# Editing a nanobody against a G-type lysozyme inhibitor

The target is the G-type lysozyme inhibitor from Lysobacter.

Target sequence: MPRFLRWLALGLALAGAAATAEDRKTVQAVQFAKGASASSVSGRVHGYDTASYTLGAKAGQTMEVRLTGSANAYFNVIAPGQDFAMEDAIERTEWSGELPADGSYRIEVFQPRAQARRGETAQYTIHFRID

Starting nanobody, numbered sequentially along the chain: QVQLVESGGGSVQAGGSLRLSCAASGTIDSFAMLGWFRQAPGKEREGVAALYERQDSAYYADSVKGRFTVSLDNAKNTVYLQMNSLKPEDTALYYCAAASRRRSTSSGRISTDYWGQGTQVTVSA

Modelled complex:
Amino acid sequence: MPRFLRWLALGLALAGAAATAEDRKTVQAVQFAKGASASSVSGRVHGYDTASYTLGAKAGQTMEVRLTGSANAYFNVIAPGQDFAMEDAIERTEWSGELPADGSYRIEVFQPRAQARRGETAQYTIHFRID
Amino acid sequence: QVQLVESGGGSVQAGGSLRLSCAASGTIDSFAMLGWFRQAPGKEREGVAALYERQDSAYYADSVKGRFTVSLDNAKNTVYLQMNSLKPEDTALYYCAAASRRRSTSSGRISTDYWGQGTQVTVSA
Repeated sequence: MPRFLRWLALGLALAGAAATAEDRKTVQAVQFAKGASASSVSGRVHGYDTASYTLGAKAGQTMEVRLTGSANAYFNVIAPGQDFAMEDAIERTEWSGELPADGSYRIEVFQPRAQARRGETAQYTIHFRID
Repeated sequence: QVQLVESGGGSVQAGGSLRLSCAASGTIDSFAMLGWFRQAPGKEREGVAALYERQDSAYYADSVKGRFTVSLDNAKNTVYLQMNSLKPEDTALYYCAAASRRRSTSSGRISTDYWGQGTQVTVSA
């Protein structure tokens, strides 16, 4: 079997197994088009799932994050190297802030525990801007 | 207006336990975050453990996971930090903190408006 095909098959199997066995935790990098400073991604979280988005940025830039399309989706913003959400970016539906560090920021989308316990699905669009 | 007052700090040998308490003078059931931070000499303040309003579980720094437990007693307006298996590197001034959420439907911005004055924990080798 070609090395390329073996890697693809292994990656798909691992991703599929994780998604079906336990609460699904997805991570995807956000890419801006060349010259653009904003991007939007549609997504969904079911139950206790989380969807994380990573963005590279530099200290002193301003990041804006906003959810639309669901009343039940919220996010945390976690700075590079930190375990906790930034103080003013805990469980938000919109946030804007000056970035304290260089590196990869993680925006983690979830739904509140009541909706998660009932097995609901929040379908949203998340909007990013970095200036 | 809320005031936070920590107690329960002290000196213990490595491997020992302490339980910190943080009494609030107001209602804390509407806070977006209730938690513990610490600052060791010559280091920046770091988060230790937090309870967030909307999520099912507490958050912990990697360095304390499995050893520390944060909890809330709404009836007593008190946040606790149970610290087990203490290590010399846990030596620090420990602060209770609360972040309030602006009212209502917009999920409002939160801010950590309330800090205690801190309680010292010293762990001897």

All structures and binding outcomes here come from prediction rather than measurement.

## CDR2 and CDR3 around target Ile90 and Glu91

Binder Gln55, in CDR2, only grazes target Asn76 and Glu108. Is p.Gln55Tyr predicted to hurt binding?

Result: Yes, predicted binding suffers, and the starting design remains the template, the design on which edits are made. The candidate cannot be placed reliably on the target, so poor accommodation of the larger ring is only a guess.

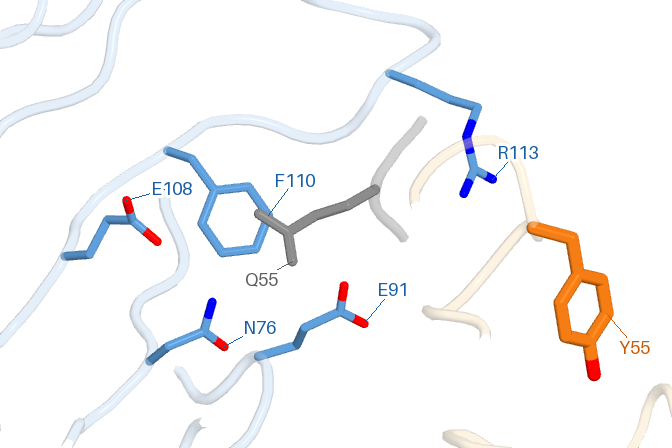
The p.Gln55Tyr edit near target Asn76, Glu108 and Phe110, with the old side chain gray, the new one orange and target residues blue. Only one of the repeated predictions is pictured each time, with dashes for its possible hydrogen bonds; a bond that most other predictions lack is treated as absent in the text.

In the binder's CDR2, Tyr52 rests against target Ile90, while Asp56 has no lasting contact. If p.Tyr52Lys/p.Asp56Tyr were made, would binding suffer?

Result: Yes, modelled binding suffers, and the template stays. No dependable pose emerges. Flexible, charged lysine may be a poor replacement for a ring beside isoleucine, though either edit could be responsible.

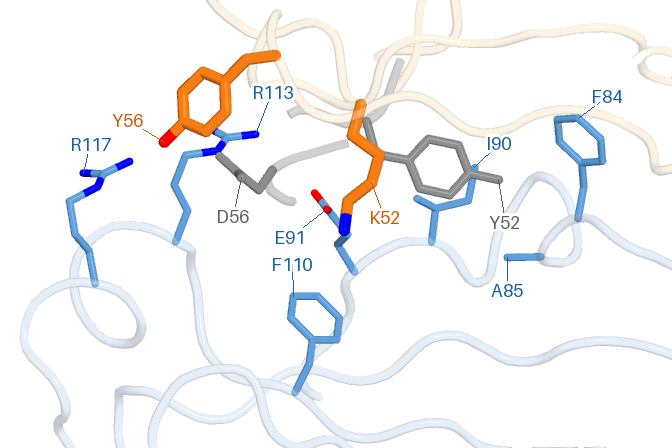
The p.Tyr52Lys/p.Asp56Tyr edits with target Phe84, Ile90 and Arg113.

Binder Arg101, in CDR3, forms a salt bridge with target Glu91. Would you class p.Arg101Trp as affinity-enhancing, affinity-reducing or neutral?

Result: Affinity-reducing in the prediction, so arginine stays. The candidate's placement is uncertain, but neutral tryptophan cannot form a salt bridge, which suggests that the charge pair matters.

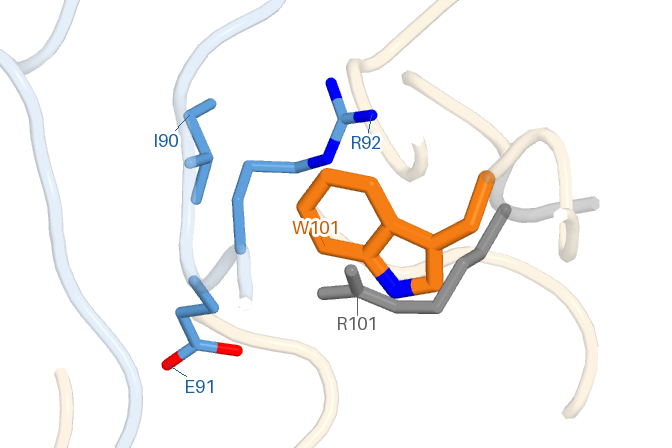
The p.Arg101Trp edit with target Ile90, Glu91 and Arg92.

Binder Tyr52 touches target Ile90, and its CDR2 neighbor Arg54 lies against target Phe110 and has a backbone hydrogen bond with target Glu91. Does p.Tyr52Met/p.Arg54Trp damage the interface?

Result: Yes, binding is expected to suffer, and neither edit is kept. With no trustworthy pose, losing the ring at binder position 52 cannot be separated from adding a bulky one at 54.

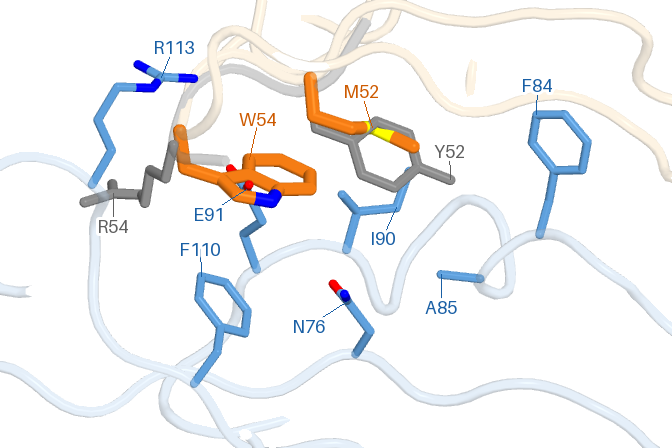
The p.Tyr52Met/p.Arg54Trp edits with target Ile90, Glu91 and Phe110.

Neither binder Asp56 in CDR2 nor Ser111 in CDR3 touches the target consistently. Is p.Asp56Tyr/p.Ser111Asp positive, negative or null for affinity?

Result: Negative, as computed, leaving the template unchanged. The candidate has no convincing pose, and the old contacts do not explain why.

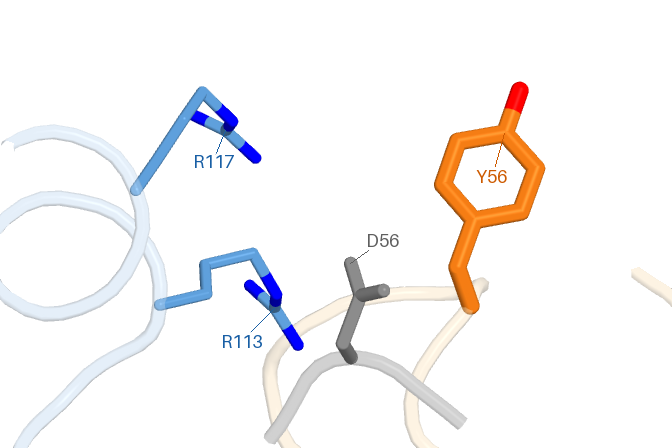
The p.Asp56Tyr edit with target Arg113 and Arg117.

In the binder's CDR3, Arg109 has no regular partner, while Ile110 leans on target Ile90. Before p.Arg109Ile/p.Ile110Gly goes on an order sheet, should you expect it to hurt binding?

Result: Yes, predicted binding drops, and the pair is discarded. The binder's position is unresolved. Glycine removes a side chain and may loosen the loop, but the lost arginine charge could also matter.

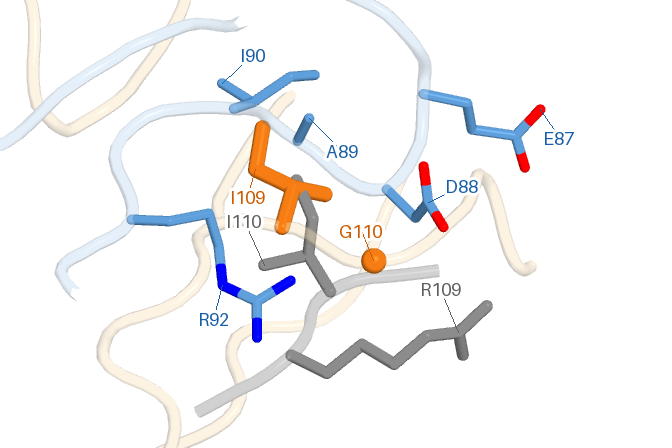
The p.Arg109Ile/p.Ile110Gly edits with target Asp88, Ile90 and Arg92.

Binder Tyr52 meets target Ile90, and binder Asp56 lacks a stable contact. Would binding suffer with p.Tyr52Arg/p.Asp56Gly?

Result: Yes, it is predicted to suffer, so the template stands. No reliable complex emerges. Every candidate replacing binder Tyr52 so far fares worse, hinting that the ring is useful, although none changes it alone.

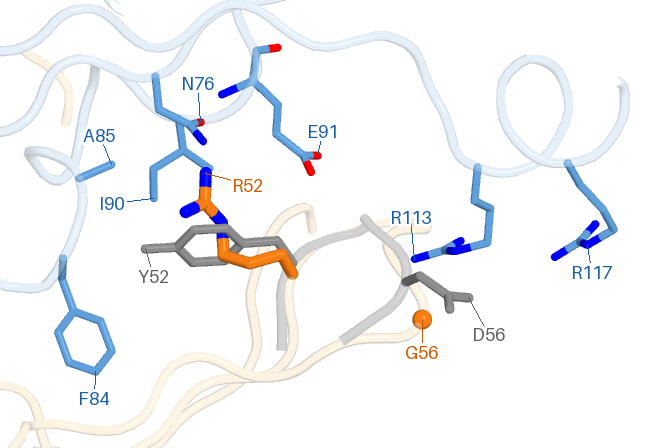
The p.Tyr52Arg/p.Asp56Gly edits with target Ala85, Ile90 and Arg113.

## The loops facing target Glu91 and its neighbors

Binder Ala32, in CDR1, brushes target Glu91. Binder Glu53, in CDR2, sits near that same negative charge and has a backbone hydrogen bond with target Arg113. Is p.Ala32Tyr/p.Glu53Phe affinity-enhancing, affinity-reducing or neutral?

Result: Affinity-reducing by prediction, and the pair is set aside. There is no clear pose to inspect. Crowding from tyrosine in alanine's small space might outweigh any relief of charge repulsion.

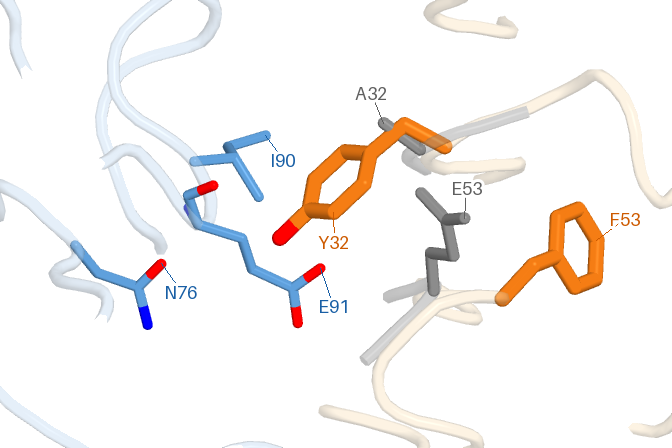
The p.Ala32Tyr/p.Glu53Phe edits with target Asn76, Ile90 and Glu91.

Binder Arg54 contacts target Phe110 and shares a backbone hydrogen bond with target Glu91. Can you tell whether p.Arg54Leu damages the interface?

Result: No damage is predicted: binding benefits, and this candidate becomes the template. The pose shifts, and Leu54 nestles against target Tyr74, Glu91, Phe110 and Pro112. It keeps the Glu91 bond and adds a hydrogen bond between its backbone and that of target Arg113. Binder Tyr52 gains packing with target Asn76 and Ala85, plus a hydrogen bond to the Ala85 backbone. Compact, nonpolar leucine probably suits this ring-lined patch better than long, charged arginine.

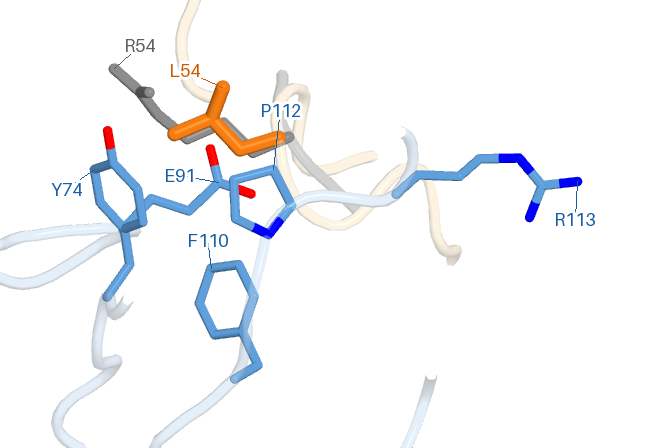
The p.Arg54Leu edit with target Tyr74, Glu91, Phe110, Pro112 and Arg113.

Binder Tyr52 now sits among target Asn76, Ala85, Ile90 and Glu91, hydrogen-bonded to the Ala85 backbone, while binder Ala32 skims target Ile90 and Glu91. How would you rate p.Ala32Ser/p.Tyr52Phe for affinity: positive, negative or null?

Result: Strongly negative in the prediction, so the Leu54 template stays. The pose becomes uncertain. Phenylalanine keeps the ring but lacks the hydroxyl that probably bonds to target Ala85, though the serine may share the blame.

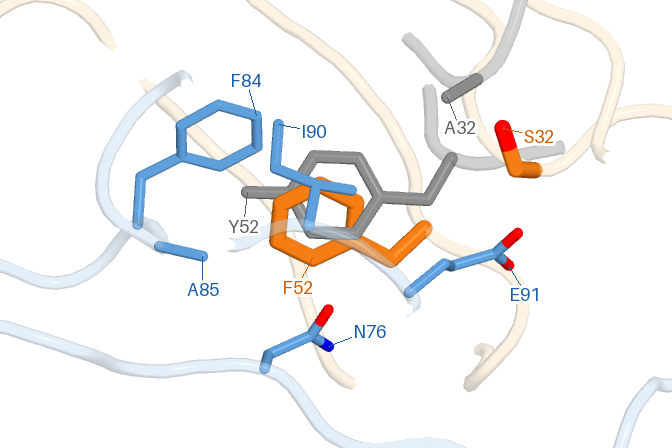
The p.Ala32Ser/p.Tyr52Phe edits with target Asn76, Ala85, Ile90 and Glu91.

Binder Tyr52 holds those same contacts, and binder Ser111 lightly touches target Glu87. Does p.Tyr52Ser/p.Ser111Ile hurt binding?

Result: Yes, modelled binding suffers badly, and both edits are dropped. No firm placement is found. Serine has a hydroxyl but probably cannot match tyrosine's reach or packing, and isoleucine offers target Glu87 no polar side chain.

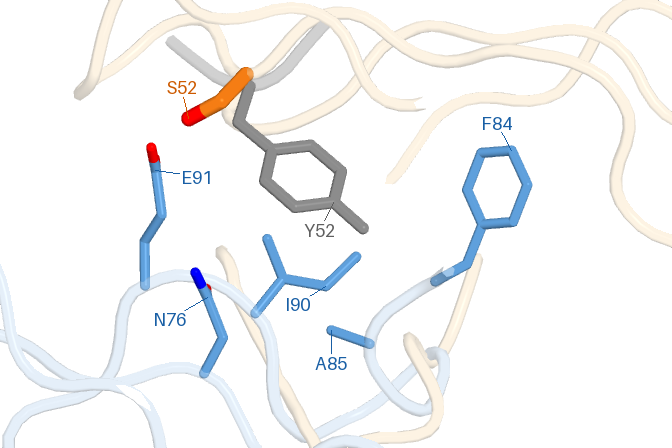
The p.Tyr52Ser edit with target Asn76, Ala85 and Ile90.

Next to binder Tyr52 and its bond to target Ala85, binder Glu53 makes a backbone hydrogen bond with target Glu91 despite their like charges. If p.Tyr52Arg/p.Glu53Asp were made, would binding suffer?

Result: Yes, a large loss is predicted, and the template is retained. The pose is unreliable, but the pair plausibly sacrifices tyrosine's fit while leaving the charge repulsion in place.

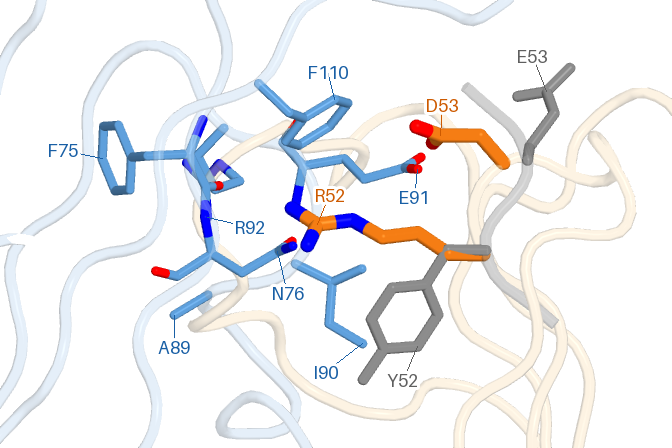
The p.Tyr52Arg/p.Glu53Asp edits with target Asn76, Ile90, Glu91 and Phe110.

Binder Ser107, in CDR3, just reaches target Arg92, whereas binder Tyr52 is well engaged around target Ala85 and Ile90. Is p.Tyr52Ser/p.Ser107Gly affinity-enhancing, affinity-reducing or neutral?

Result: Sharply affinity-reducing, as modelled, with no credible pose and no change of template. Serine at binder position 52 fares badly with different partner edits, making the missing tyrosine the likeliest cause.

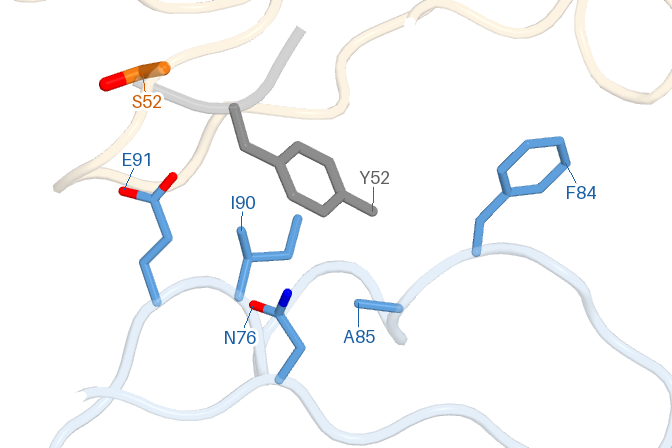
The p.Tyr52Ser edit with target Phe84, Ala85, Ile90 and Glu91.

## CDR3 beside target Asp88 and Arg92

Binder Ile110 now rests on target Arg92, which binder Ser107 only grazes. Does p.Ser107Pro/p.Ile110Lys damage the interface?

Result: No, binding is expected to benefit, and both edits enter the template. Pro107 has no lasting contact, and Lys110 brushes target Glu87 and Asp88. Binder Ala32 gains packing with target Ile90, while binder Gly108 loses a backbone hydrogen bond with target Arg92 and binder Arg109 loses a salt bridge with target Asp88. Those contacts do not readily explain the gain. Lysine may suit the acidic surroundings and proline may stiffen the loop, but neither is tested alone.

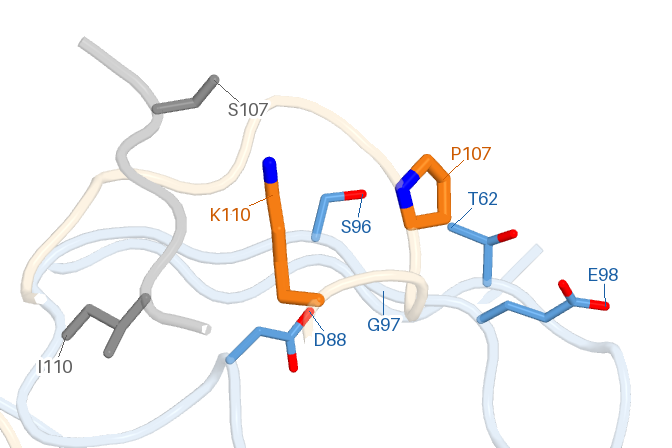
The p.Ser107Pro/p.Ile110Lys edits with target Asp88, Ser96 and Glu98.

Binder Gly108 and Arg109 now make only glancing contact with target Asp88. Is p.Gly108Lys/p.Arg109Ala positive, negative or null for affinity?

Result: Strongly negative, as computed, so the template stays. The binder adopts a different pose, in which neither new residue holds a target contact. Glycine may permit a loop shape that lysine resists, or moving the positive charge may be costly.

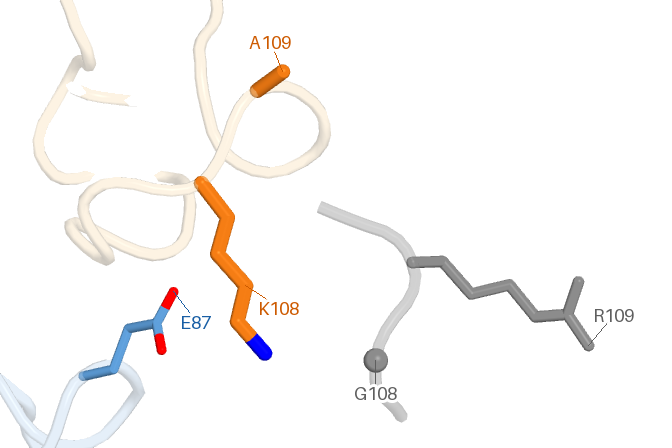
The p.Gly108Lys/p.Arg109Ala edits with target Glu87.

In CDR3, binder Arg103 skims target Arg92 and Glu94, and binder Ser104 skims target Arg92 and Ser96. Would you expect p.Arg103Asn/p.Ser104Glu to hurt binding?

Result: Yes, predicted binding suffers, and the pair is not kept. Glu104 packs against target Thr93 and hydrogen-bonds to it, but Asn103 has no steady partner and binder Ala32 loses its packing with target Ile90. A more negative loop may be ill suited to this largely acidic surface.

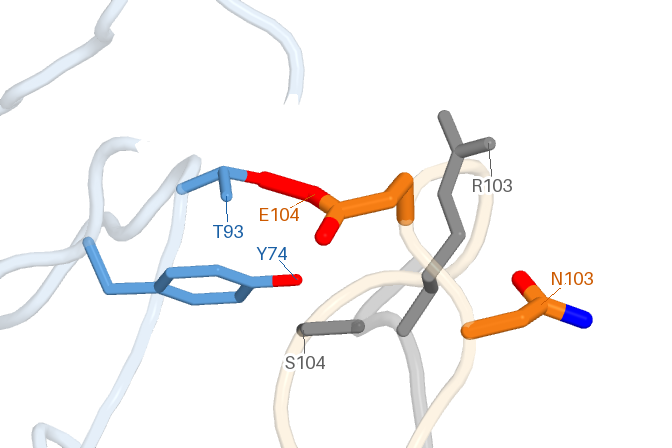
The p.Arg103Asn/p.Ser104Glu edits with target Tyr74 and Thr93.

Binder Pro107 makes no persistent contact with the target. Would binding suffer with p.Pro107Phe?

Result: Yes, modelled binding declines, and proline stays. Phenylalanine finds no stable partner either, and the pose shifts. Binder Ala32 and Tyr52 lose packing with target Ile90 and Asn76, respectively, and binder Tyr59 loses a hydrogen bond to target Glu108. This position probably acts indirectly, through loop shape.

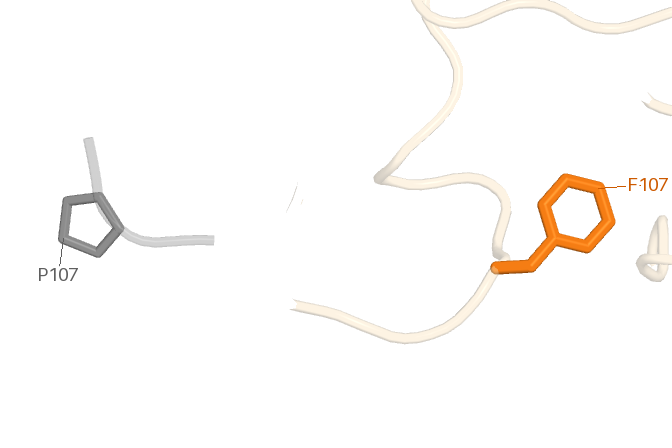
The p.Pro107Phe edit, with no target residue near enough to draw.

## CDR2 at target Glu91, and the middle of CDR3

Binder Glu53 has a backbone hydrogen bond with the like-charged target Glu91, while binder Thr105 has no consistent contact. Would you class p.Glu53Phe/p.Thr105Asn as affinity-enhancing, affinity-reducing or neutral?

Result: Affinity-enhancing in the prediction, and both edits join the template. Phe53 keeps the backbone bond without the negative charge, and Asn105 has no regular partner. Binder Arg101 loses a hydrogen bond to the backbone of target Glu91 but retains the salt bridge. Relief of repulsion is a plausible reason, though the edits are not separated. The earlier loss with p.Glu53Phe involves another partner edit and another template, so context appears to matter.

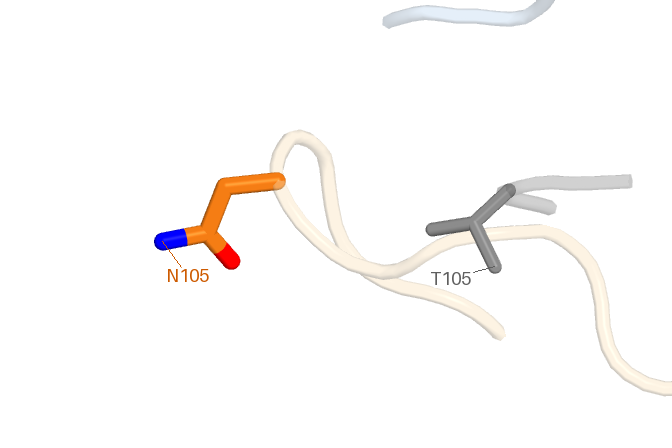
The p.Thr105Asn edit, with no target residue near enough to draw.

## The whole interface

The best design carries p.Glu53Phe/p.Arg54Leu/p.Thr105Asn/p.Ser107Pro/p.Ile110Lys. Its predicted binding is far better than that of the starting nanobody, and its interface is modelled with moderate confidence.

Final sequence: QVQLVESGGGSVQAGGSLRLSCAASGTIDSFAMLGWFRQAPGKEREGVAALYFLQDSAYYADSVKGRFTVSLDNAKNTVYLQMNSLKPEDTALYYCAAASRRRSNSPGRKSTDYWGQGTQVTVSA

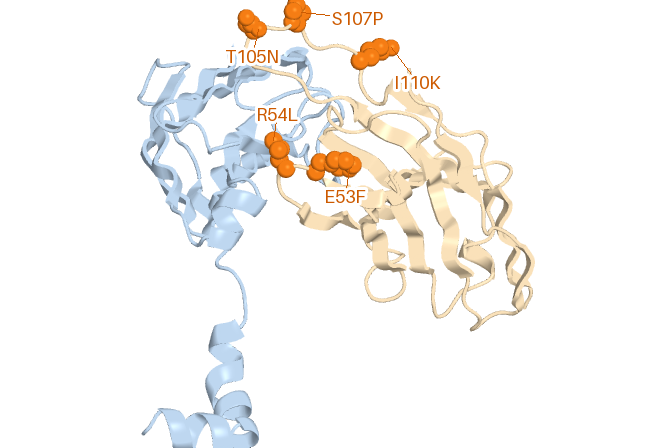
The final complex, with the target pale blue, the binder pale orange and side chains that differ from the start as orange spheres.

The predictions favor an interface centered on CDR2. Binder position 54 does best with leucine, a compact hydrophobic side chain against target Tyr74, Glu91 and Pro112, and this is the only gain traced to a single edit. Position 52 appears to need tyrosine, whose ring and hydroxyl suit the site around target Asn76, Ala85 and Ile90, although its replacements all come with other edits. An uncharged residue at binder position 53 seems preferable beside target Glu91. Binder Gln55 and Tyr59 hydrogen-bond to target Asn76 and Glu108, respectively, while binder Ala50, Tyr59 and Ala61 pack around target Phe84.

In CDR3, the predictions favor a positive Arg101 opposite target Glu91, with the binder's small, polar Ser111 and Thr112 hydrogen-bonding to target Glu87. Binder Pro107 and Lys110 are favored as a pair, despite little direct contact.

On the binder, the predictions argue against replacing Tyr52, putting large aromatics at positions 55, 101 or 107, changing Gly108 and Arg109 together, or making positions 103 and 104 more negative.